The DUF5615 domain-containing protein posed a mixed chemical problem. Its site, largely helical with an adjoining loop, set leucine, valine and phenylalanine side chains among arginines and acidic residues. A binder had to cover the nonpolar surface while leaving the nearby charges either paired or in water.

Target sequence: MTIRLYLDEDVRPLLATVLRSRGYDVLTAAEAGRTGEPDLNQLEYAASEGRAFVTHNIRDFQRLAKEYGQQGLRHGGIVFAPQMPFKDLLRLTLRMLSQVGEEAFQDRVEWLTRFHG

Starting minibinder, 93 residues: QDLLKYANFSDEEIAEIIRMAETAAEEYKKGIGYGDDMDYGNNDPADKKQDRSLAKLLLELAGKSKKEIREILKNHLNVLKFLKEILPVLKNQ

Folding the sequences together gives this model.
């Protein structure tokens, strides 16, 4: 199974459109009607849907990911994406989706830049 | 700057543009995805302008033939450079 994604509100929605055009299952915070909800609620929603959470907000979600693991809570994966040109964001996300399956990605916390090759 | 170099798209590139256009049209019909009114938390106004321009183009292209798409693209030179940056990423992936 391919990783299903949930994009934080700070991620350009264009990423969702392009990935969907390639057949990937992607949902954004705006599409879920959750814009402006607290960071923890965003992570909880992504986890409840079995989706990997993609965010540019590294500091806040690093702390939340650590707290999540300390409480024994499960999630579909968390991906930290630094700010970067859209072409690089797209390229690295496609590489991640091609290299790792959904089951193997559960509870993982990864930097998107790990997928440079 | 010679913008005509950005207007020459291969058949493979046109196929990717068609897929994006069809996806954008489906998102628009469902009230999801991005469009003119989409506000995402990104603070870079240039990115928002570029995304709005591309969204408008993709909706115009939906349902058009390859020949029509090539002609329409010539009228949207402002986003062609961006398309040329992202289309190679989709090739072979």
């Amino acid at each position: 199974m391919t990783i299903r994604l949930y994009l934080d509100e700070d991620v350009r929605p264009l990423l969702a459109t392009v990935l969907r055009s390639r057949g990937y299952d992607v949902l954004t915070a705006a599409e879920a009607g959750r814009t402006g909800e607290p960071d923890l609620n965003q992570l909880e929603y992504a986890a409840s849907e079995g989706r990997a959470f993609v965010t540019h907000n590294i500091r806040d979600f690093q702390r939340l990911a650590k707290e999540y693991g300390q409480q024994g809570l499960r999630h579909g994966g968390i991906v930290f994406a630094p700010q970067m040109p859209f072409k690089d964001l797209l390229r690295l996300t496609l590489r991640m989706l091609s290299q790792v399956g959904e089951e193997a990605f559960q509870d993982r916390v990864e930097w998107l830049t790990r997928f440079h090759g | 700057q010679d913008l005509l170099k950005y207007a020459n798209f291969s058949d493979e590139e046109i196929a990717e543009i068609i897929r994006m256009a069809e996806t954008a049209a489906e998102e628009y019909k469902k009230g999801i995805g991005y469009g003119d009114d989409m506000d995402y938390g990104n603070n870079d106004p240039a990115d928002k302008k570029q995304d709005r321009s591309l969204a408008k183009l993709l909706l115009e292209l939906a349902g058009k033939s390859k020949k029509e798409i090539r002609e329409i693209l010539k009228n949207h030179l402002n986003v062609l450079k961006f398309l040329k940056e992202i289309l190679p990423v989709l090739k072979n992936q």

All structures here were modeled, and every binding outcome was predicted from them rather than measured. Each step was made on the best design so far, called the baseline, and compared with it. Residues belong to the binder unless marked as the target's.

## Step 1: R19E, M38D, N42S

R19, in helix 2, sat near the like-charged target R22. In the following loop, M38 had no lasting contact and N42 grazed target D10, R12 and Q83. Predicted binding moved in neither direction, and the baseline stood.

E19 brushed target S21, D38 stayed free and S42 grazed target D10. The salt bridge from E16 to target R22 disappeared, possibly offsetting any relief from charge repulsion.

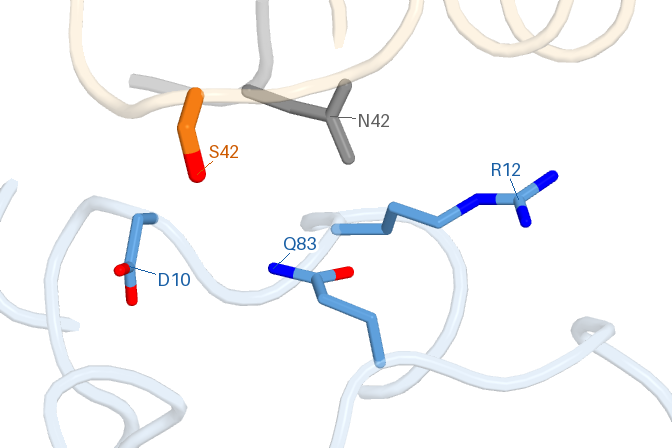
N42S, with the old side chain in gray, the new one in orange, and target D10, R12 and Q83 in blue. Only one of the repeated predictions is pictured each time, with dashes for its possible hydrogen bonds; a bond that most other predictions lack is treated as absent in the text.

## Step 2: E27D, Q50Y, L90V

E27, in helix 2, lay against target T17, hydrogen-bonded to it and formed a salt bridge with target R20. Q50, in helix 3, grazed target R12, while L90, in helix 5, covered target V18, R22 and L90. The substitutions were predicted to be strongly unfavorable for binding.

D27 kept the bridge but lost target T17, and Y50 found no partner. V90 held only target R22. Both shortened side chains probably lacked the necessary reach, and new packing between Q93 and target L94 did not compensate.

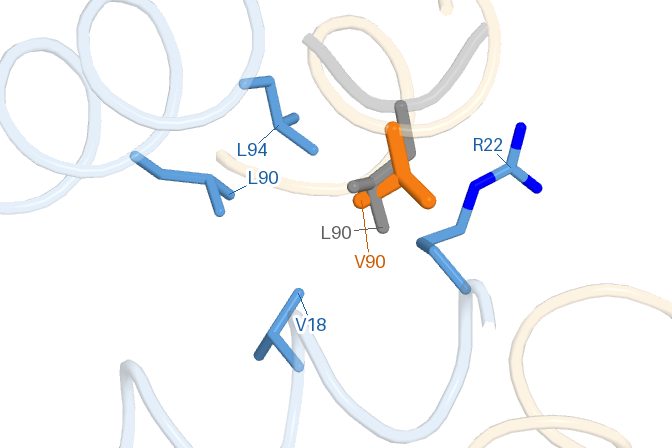
L90V beside target V18, R22, L90 and L94.

## Step 3: E27T, I86E

E27 engaged target T17 and R20, and I86, in helix 5, rested on target F86. With these substitutions made, binding was expected to be far poorer.

T27 only skimmed target R20 and E31, and E86 lay against target K87 instead. Hydrogen bonds appeared elsewhere, but D51 and V89 lost packing. Breaking a salt bridge and bringing charge to a nonpolar patch were both plausible costs.

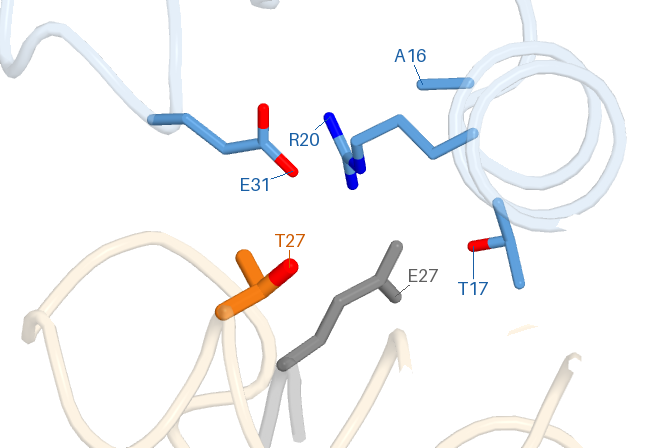
E27T with target A16, T17, R20 and E31.

## Step 4: T23N, E27S

T23 nestled against target T17, R20 and S21, one helical turn from where E27 held target T17 and R20. Following the substitutions, the modeled complex showed severely impaired binding.

N23 packed only against target R20, and S27 offered that arginine a hydrogen bond in place of a salt bridge. Neither retained target T17, suggesting that polarity alone could not replace the original fit and charge.

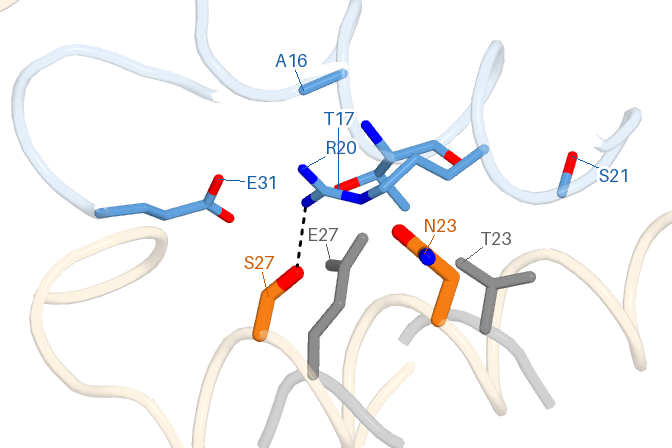
T23N and E27S facing target A16, T17, R20, S21 and E31.

## Step 5: T23A, N92E, Q93N

T23 contacted target T17, R20 and S21. At the C-terminus, N92 had no regular partner and Q93 brushed target R22 and L94. In the modeled complex, the variant bound more favorably than the baseline, and all three substitutions were carried forward.

A23 kept the threonine's neighbors, E92 formed a salt bridge with target R91, and N93 settled on target L94. M20 reached target V18, V89 reached target K87, and Y34 hydrogen-bonded to target T17. Small, helix-favoring alanine may have seated helix 2 better while the acid secured the end of helix 5, but their contributions were not separated.

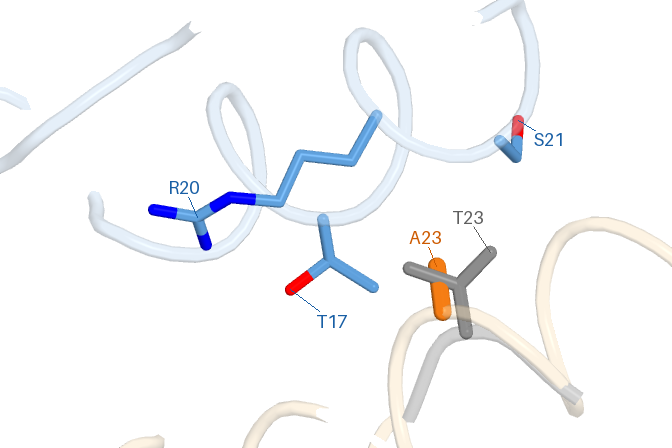
T23A against target T17, R20 and S21.

## Step 6: E13D, M38D, Q50E

Neither E13, in helix 2, nor M38 consistently touched the target, and Q50 just reached target R12. Given these substitutions, the binder was predicted to bind worse.

E50 gained a salt bridge with target R12, while both aspartates stayed free. However, Y34, Y40 and V89 lost packing against target T17, P13 and K87, respectively. D47 and D51 already paired with target R12, so another acid may have added too little to cover those losses.

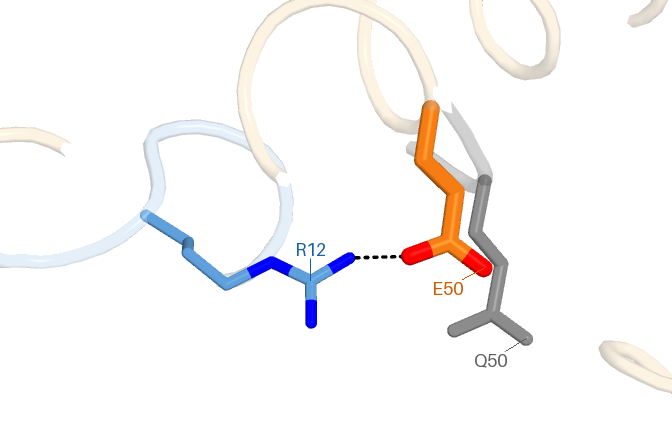
Q50E next to target R12.

## Step 7: E27S, F82K, I86N

E27 held target T17 and R20. In helix 5, F82 covered target L14 and F86, and I86 shared the latter. Predicted binding went sharply downward.

The variant had no reliable placement on the target, so its contacts could not be read. A likely cause was the simultaneous removal of a charged anchor and of hydrophobic side chains on a separate helix.

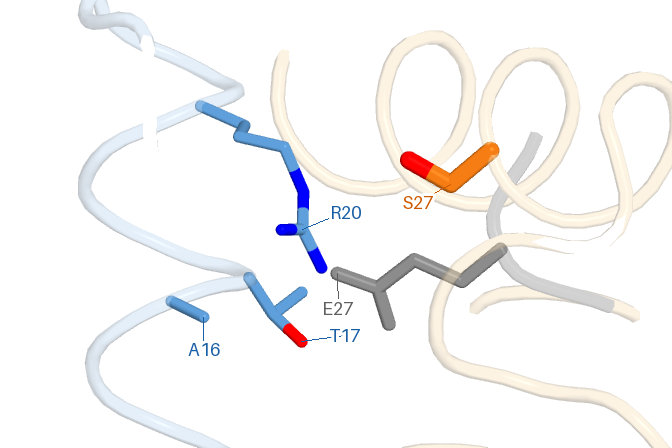
E27S with target A16, T17 and R20.

## Step 8: E27W, I32Y, E92T

E27 engaged target T17 and R20 but also lay near the like-charged target E31, on which loop residue I32 rested. E92 paired with target R91. The combination was computed to be unfavorable for binding.

Both new rings met target L27 and E31, and W27 also lay against target R20 and hydrogen-bonded to target E31. T92 had no partner. The added aromatic surface apparently could not repay the lost salt bridges and the lost hold on target T17.

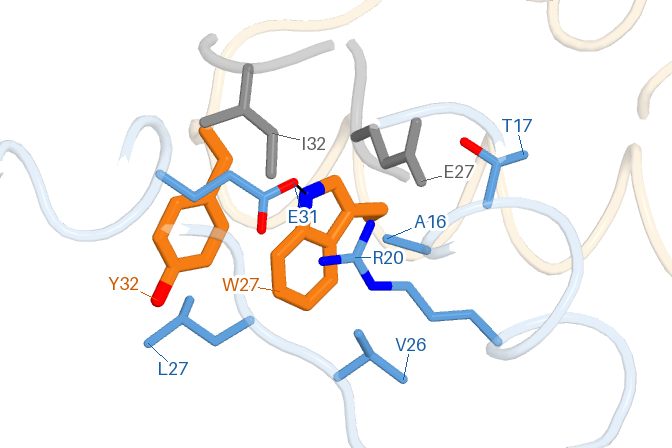
E27W and I32Y among target A16, T17, R20, V26, L27 and E31.

## Step 9: R19P, D47I, I86V

R19 leaned on target S21, D47 in helix 3 formed a salt bridge with target R12, and I86 touched target F86. With these substitutions, binding was expected to be poorer.

Each new residue kept its packing partner, but I47 could not pair with a charge, and D51 came away from target L14. The missing bridge, proline's tendency to disrupt helices and valine's smaller size could each have contributed.

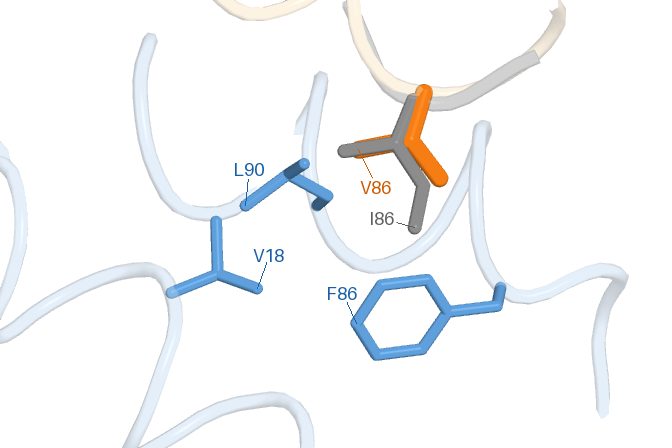
I86V near target V18, F86 and L90.

## Step 10: G31N, N42G

Loop residues G31 and N42 had no persistent target contacts in this baseline. After their replacement, the complex showed essentially unchanged predicted binding, and the baseline was kept.

N31 remained free, G42 skimmed target E9 and D10, and Y40 left target P13. The substituted positions probably contributed little in this arrangement of the loop.

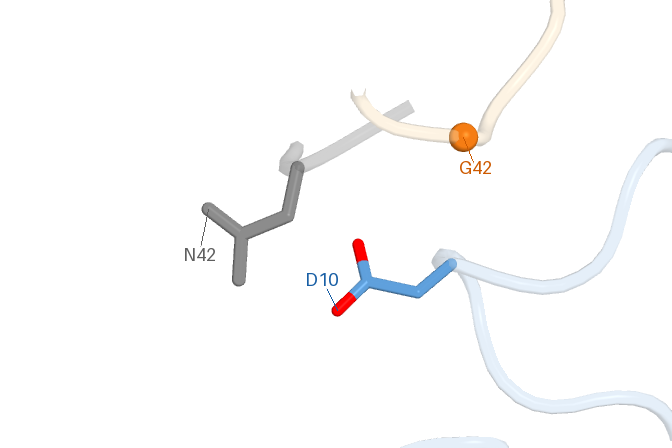
N42G near target D10, with the old binder laid onto the new pose.

## Step 11: G31N, N42G, D47E

G31 and N42 again started without partners, whereas D47 lay against target R12 and paired with its charge. In the models, the variant bound about as favorably as the baseline and was not adopted.

E47 preserved both interactions, N31 stayed free and G42 grazed target D10. Since only D47E distinguished this variant from step 10, the longer acid appeared tolerable in this setting.

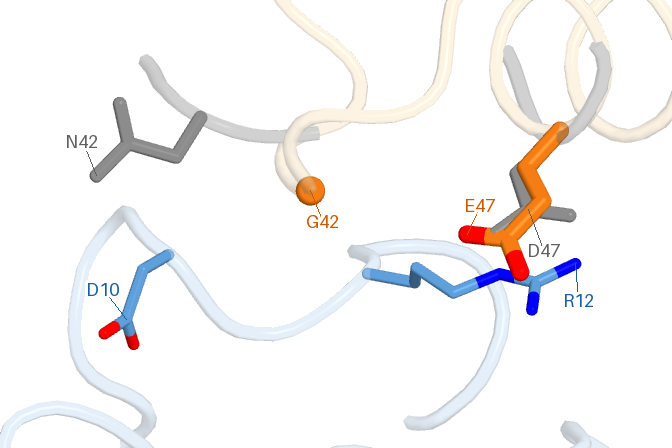
D47E and N42G with target D10 and R12.

## Step 12: R19K, D47E

R19 rested on target S21 near target R22, and D47 bridged to target R12. Given these charge-preserving substitutions, the binder was expected to bind worse.

E47 kept the bridge, but K19 scarcely reached target S21. E16 lost its pairing with target R22, and M20 and Y34 lost packing against target V18 and T17, respectively. Loosening around helix 2 may have been responsible, though neither substitution was tested alone.

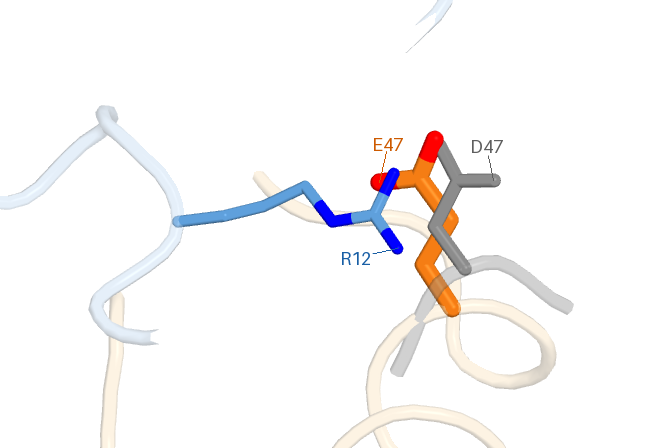
D47E beside target R12.

## Step 13: R19K, G41S

R19 contacted target S21, while G41, in the loop, had no steady partner. Predicted binding showed no clear movement up or down, leaving the baseline in place.

K19 again only brushed target S21, the bridge from E16 to target R22 again vanished, and S41 grazed target E9 and D10. R19K and that missing bridge therefore seemed insufficient to explain step 12, unless serine compensated here.

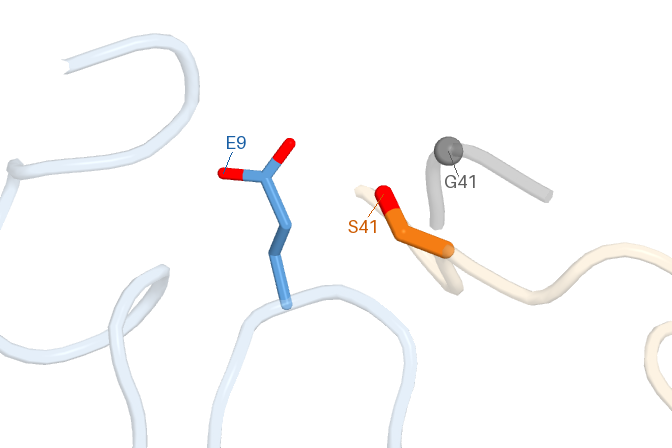
G41S near target E9, with the old binder superimposed on the new pose.

## Step 14: R19F, D51A, I86N

R19 touched target S21, and I86 touched target F86. D51, in helix 3, both paired with target R12 and lay against target L14. The set was predicted to be highly unfavorable for binding.

No dependable pose emerged. As in step 7, a salt-bridging acid had been removed together with hydrophobic bulk at position 86, which may have weakened separate parts of the interface at once. The effect of R19F remained unknown.

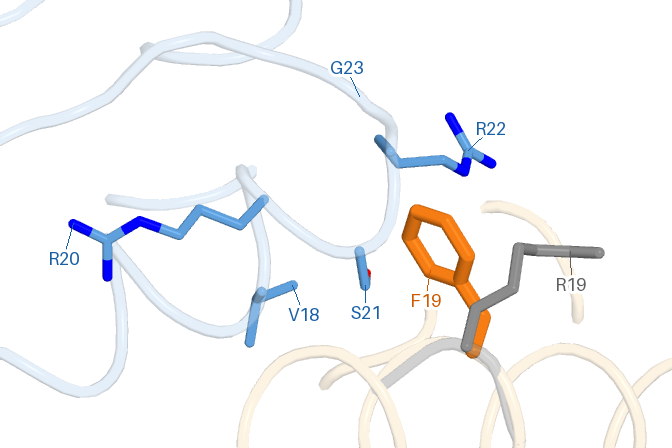
R19F with target V18, R20, S21, R22 and G23, the variant laid onto the earlier design's pose.

## Step 15: G33N, G41S

Neither loop glycine made a sustained contact with the target. With both replaced, binding was expected to be better, and this variant became the baseline.

S41 sat against target P13, which Y40 vacated, while N33 had no direct partner. Y34 left target T17, hydrogen-bonded to target T28 and E31, and packed against the latter. Replacing flexible glycines may have favored a better-fitting loop conformation. G41S had brought no gain alongside R19K, so the credit could not go to serine alone.

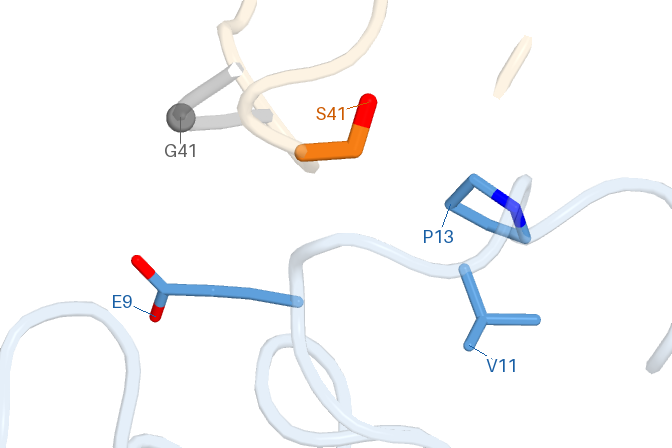
G41S with target E9, V11 and P13, the old binder overlaid on the new pose.

## Step 16: A23T, E92N, N93Q

A23 lay against target T17, R20 and S21, E92 now only grazed target R91 and R95, and N93 rested on target L94. Following this return to the starting residues, the modeled complex showed impaired binding.

T23 and Q93 kept the same partners, and N92 had none. R19 came off target S21, and Y34 exchanged its hydrogen bond to target T28 for one to target T17. The direct contacts explained little, but the reversal supported the step 5 substitutions as a group.

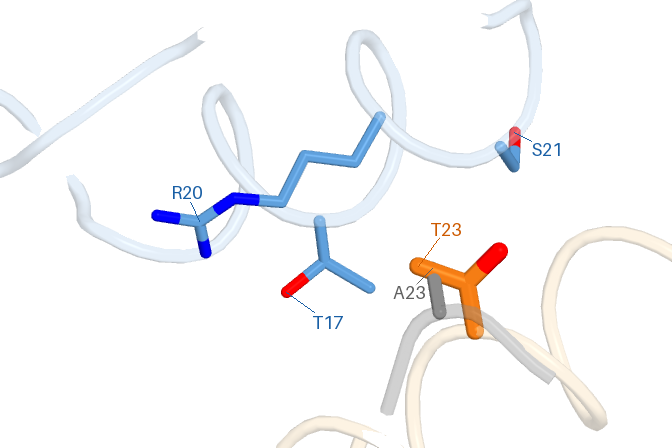
A23T against target T17, R20 and S21.

## Step 17: E27A, G31N

E27 still held target T17 and R20, close to target E31, and G31 was unengaged. In the computed complex, the variant bound less favorably than the baseline.

A27 merely skimmed target R20 and E31, and N31 stayed free. I32 lost target E31, while Y34 moved from target P13 and T28 back to target T17. Because G31N had been tolerated in steps 10 and 11, loss of the glutamate was the likelier cause, despite the removal of a possible repulsion.

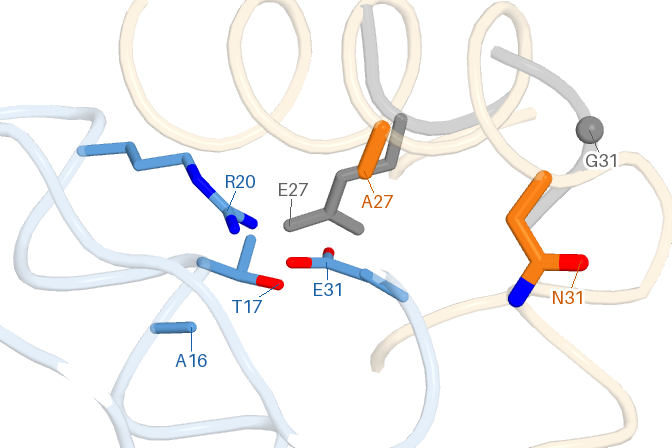
E27A and G31N with target A16, T17, R20 and E31.

## Step 18: R19W, E27S, Y34T

R19 leaned on target S21, E27 engaged target T17 and R20, and Y34 spanned target P13, T28 and E31. Given these substitutions, the binder was predicted to bind worse.

W19 made only glancing contact with target S21, S27 hydrogen-bonded to target R20, and T34 had no lasting partner. E16, A23 and Y40 also lost contacts. Threonine and serine were probably too short to do the work of tyrosine and glutamate.

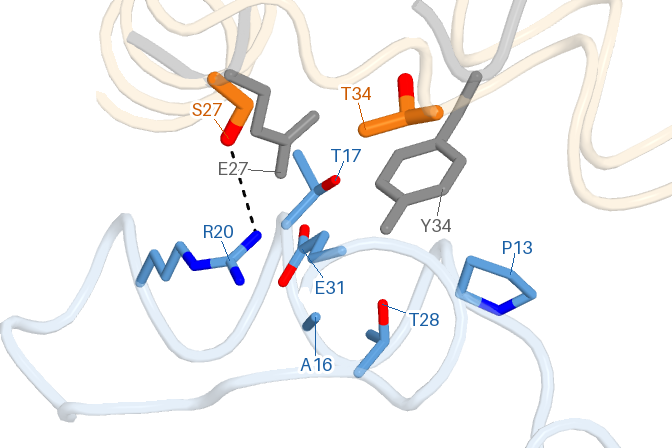
E27S and Y34T among target P13, A16, T17, R20, T28 and E31.

## Step 19: N42G, D47E

In this baseline, N42 lay against target E9 and D10 and shared a backbone-to-backbone hydrogen bond with target E9. D47 paired with target R12. The predicted direction of binding was downward.

E47 retained its interactions, but G42 disengaged, and N43 lost its hydrogen bond to the backbone of target D10. Both substitutions had been tolerated in step 11, when N42 had no contacts to lose. The rearranged loop had probably made position 42 matter, although a cost from D47E could not be excluded.

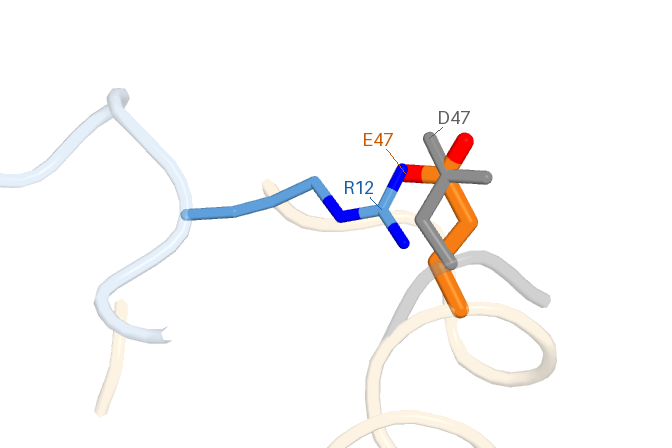
D47E facing target R12.

## The resulting design and what the target wanted

The best design was that of step 15, carrying T23A, G33N, G41S, N92E and Q93N. It was predicted to bind better than the start, and its interface was modeled with confidence.

Final sequence: QDLLKYANFSDEEIAEIIRMAEAAAEEYKKGINYGDDMDYSNNDPADKKQDRSLAKLLLELAGKSKKEIREILKNHLNVLKFLKEILPVLKEN

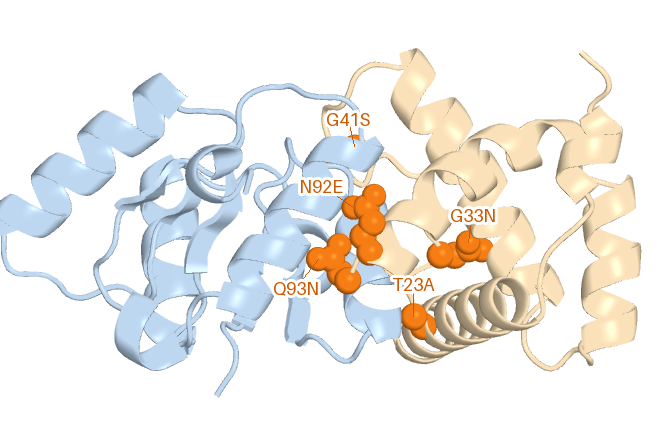
The whole final complex, with the target in pale blue, the binder in pale orange and side chains that differ from the start as orange spheres.

The predictions favored acids placed against the target's arginines. The best-supported was E27, long enough to reach both target T17 and R20: every variant replacing it fared worse, though always with other substitutions present. D47 and D51 paired with target R12, where an additional or longer acid brought no predicted gain in the combinations tried.

They also favored substantial hydrophobic side chains along helix 5, with F82, I86, V89 and L90 covering the patch around target L14, V18, F86 and L90. A small alanine at position 23, together with E92 and N93, was preferred to the starting residues. In the loop, the favored arrangement combined N33 and S41, with the ring and hydroxyl of Y34 available to target P13, T28 and E31, and with N42 and N43 hydrogen-bonding to the target's backbone.

The predictions argued against shortening or neutralizing E27, removing the acids at 47 and 51, placing polar residues at 82 or 86, trimming Y34 or L90, and putting glycine at 42 once that residue was engaged. Most of these cautions rested on combined substitutions, and even a position that seemed indifferent could matter once the loop around it had moved.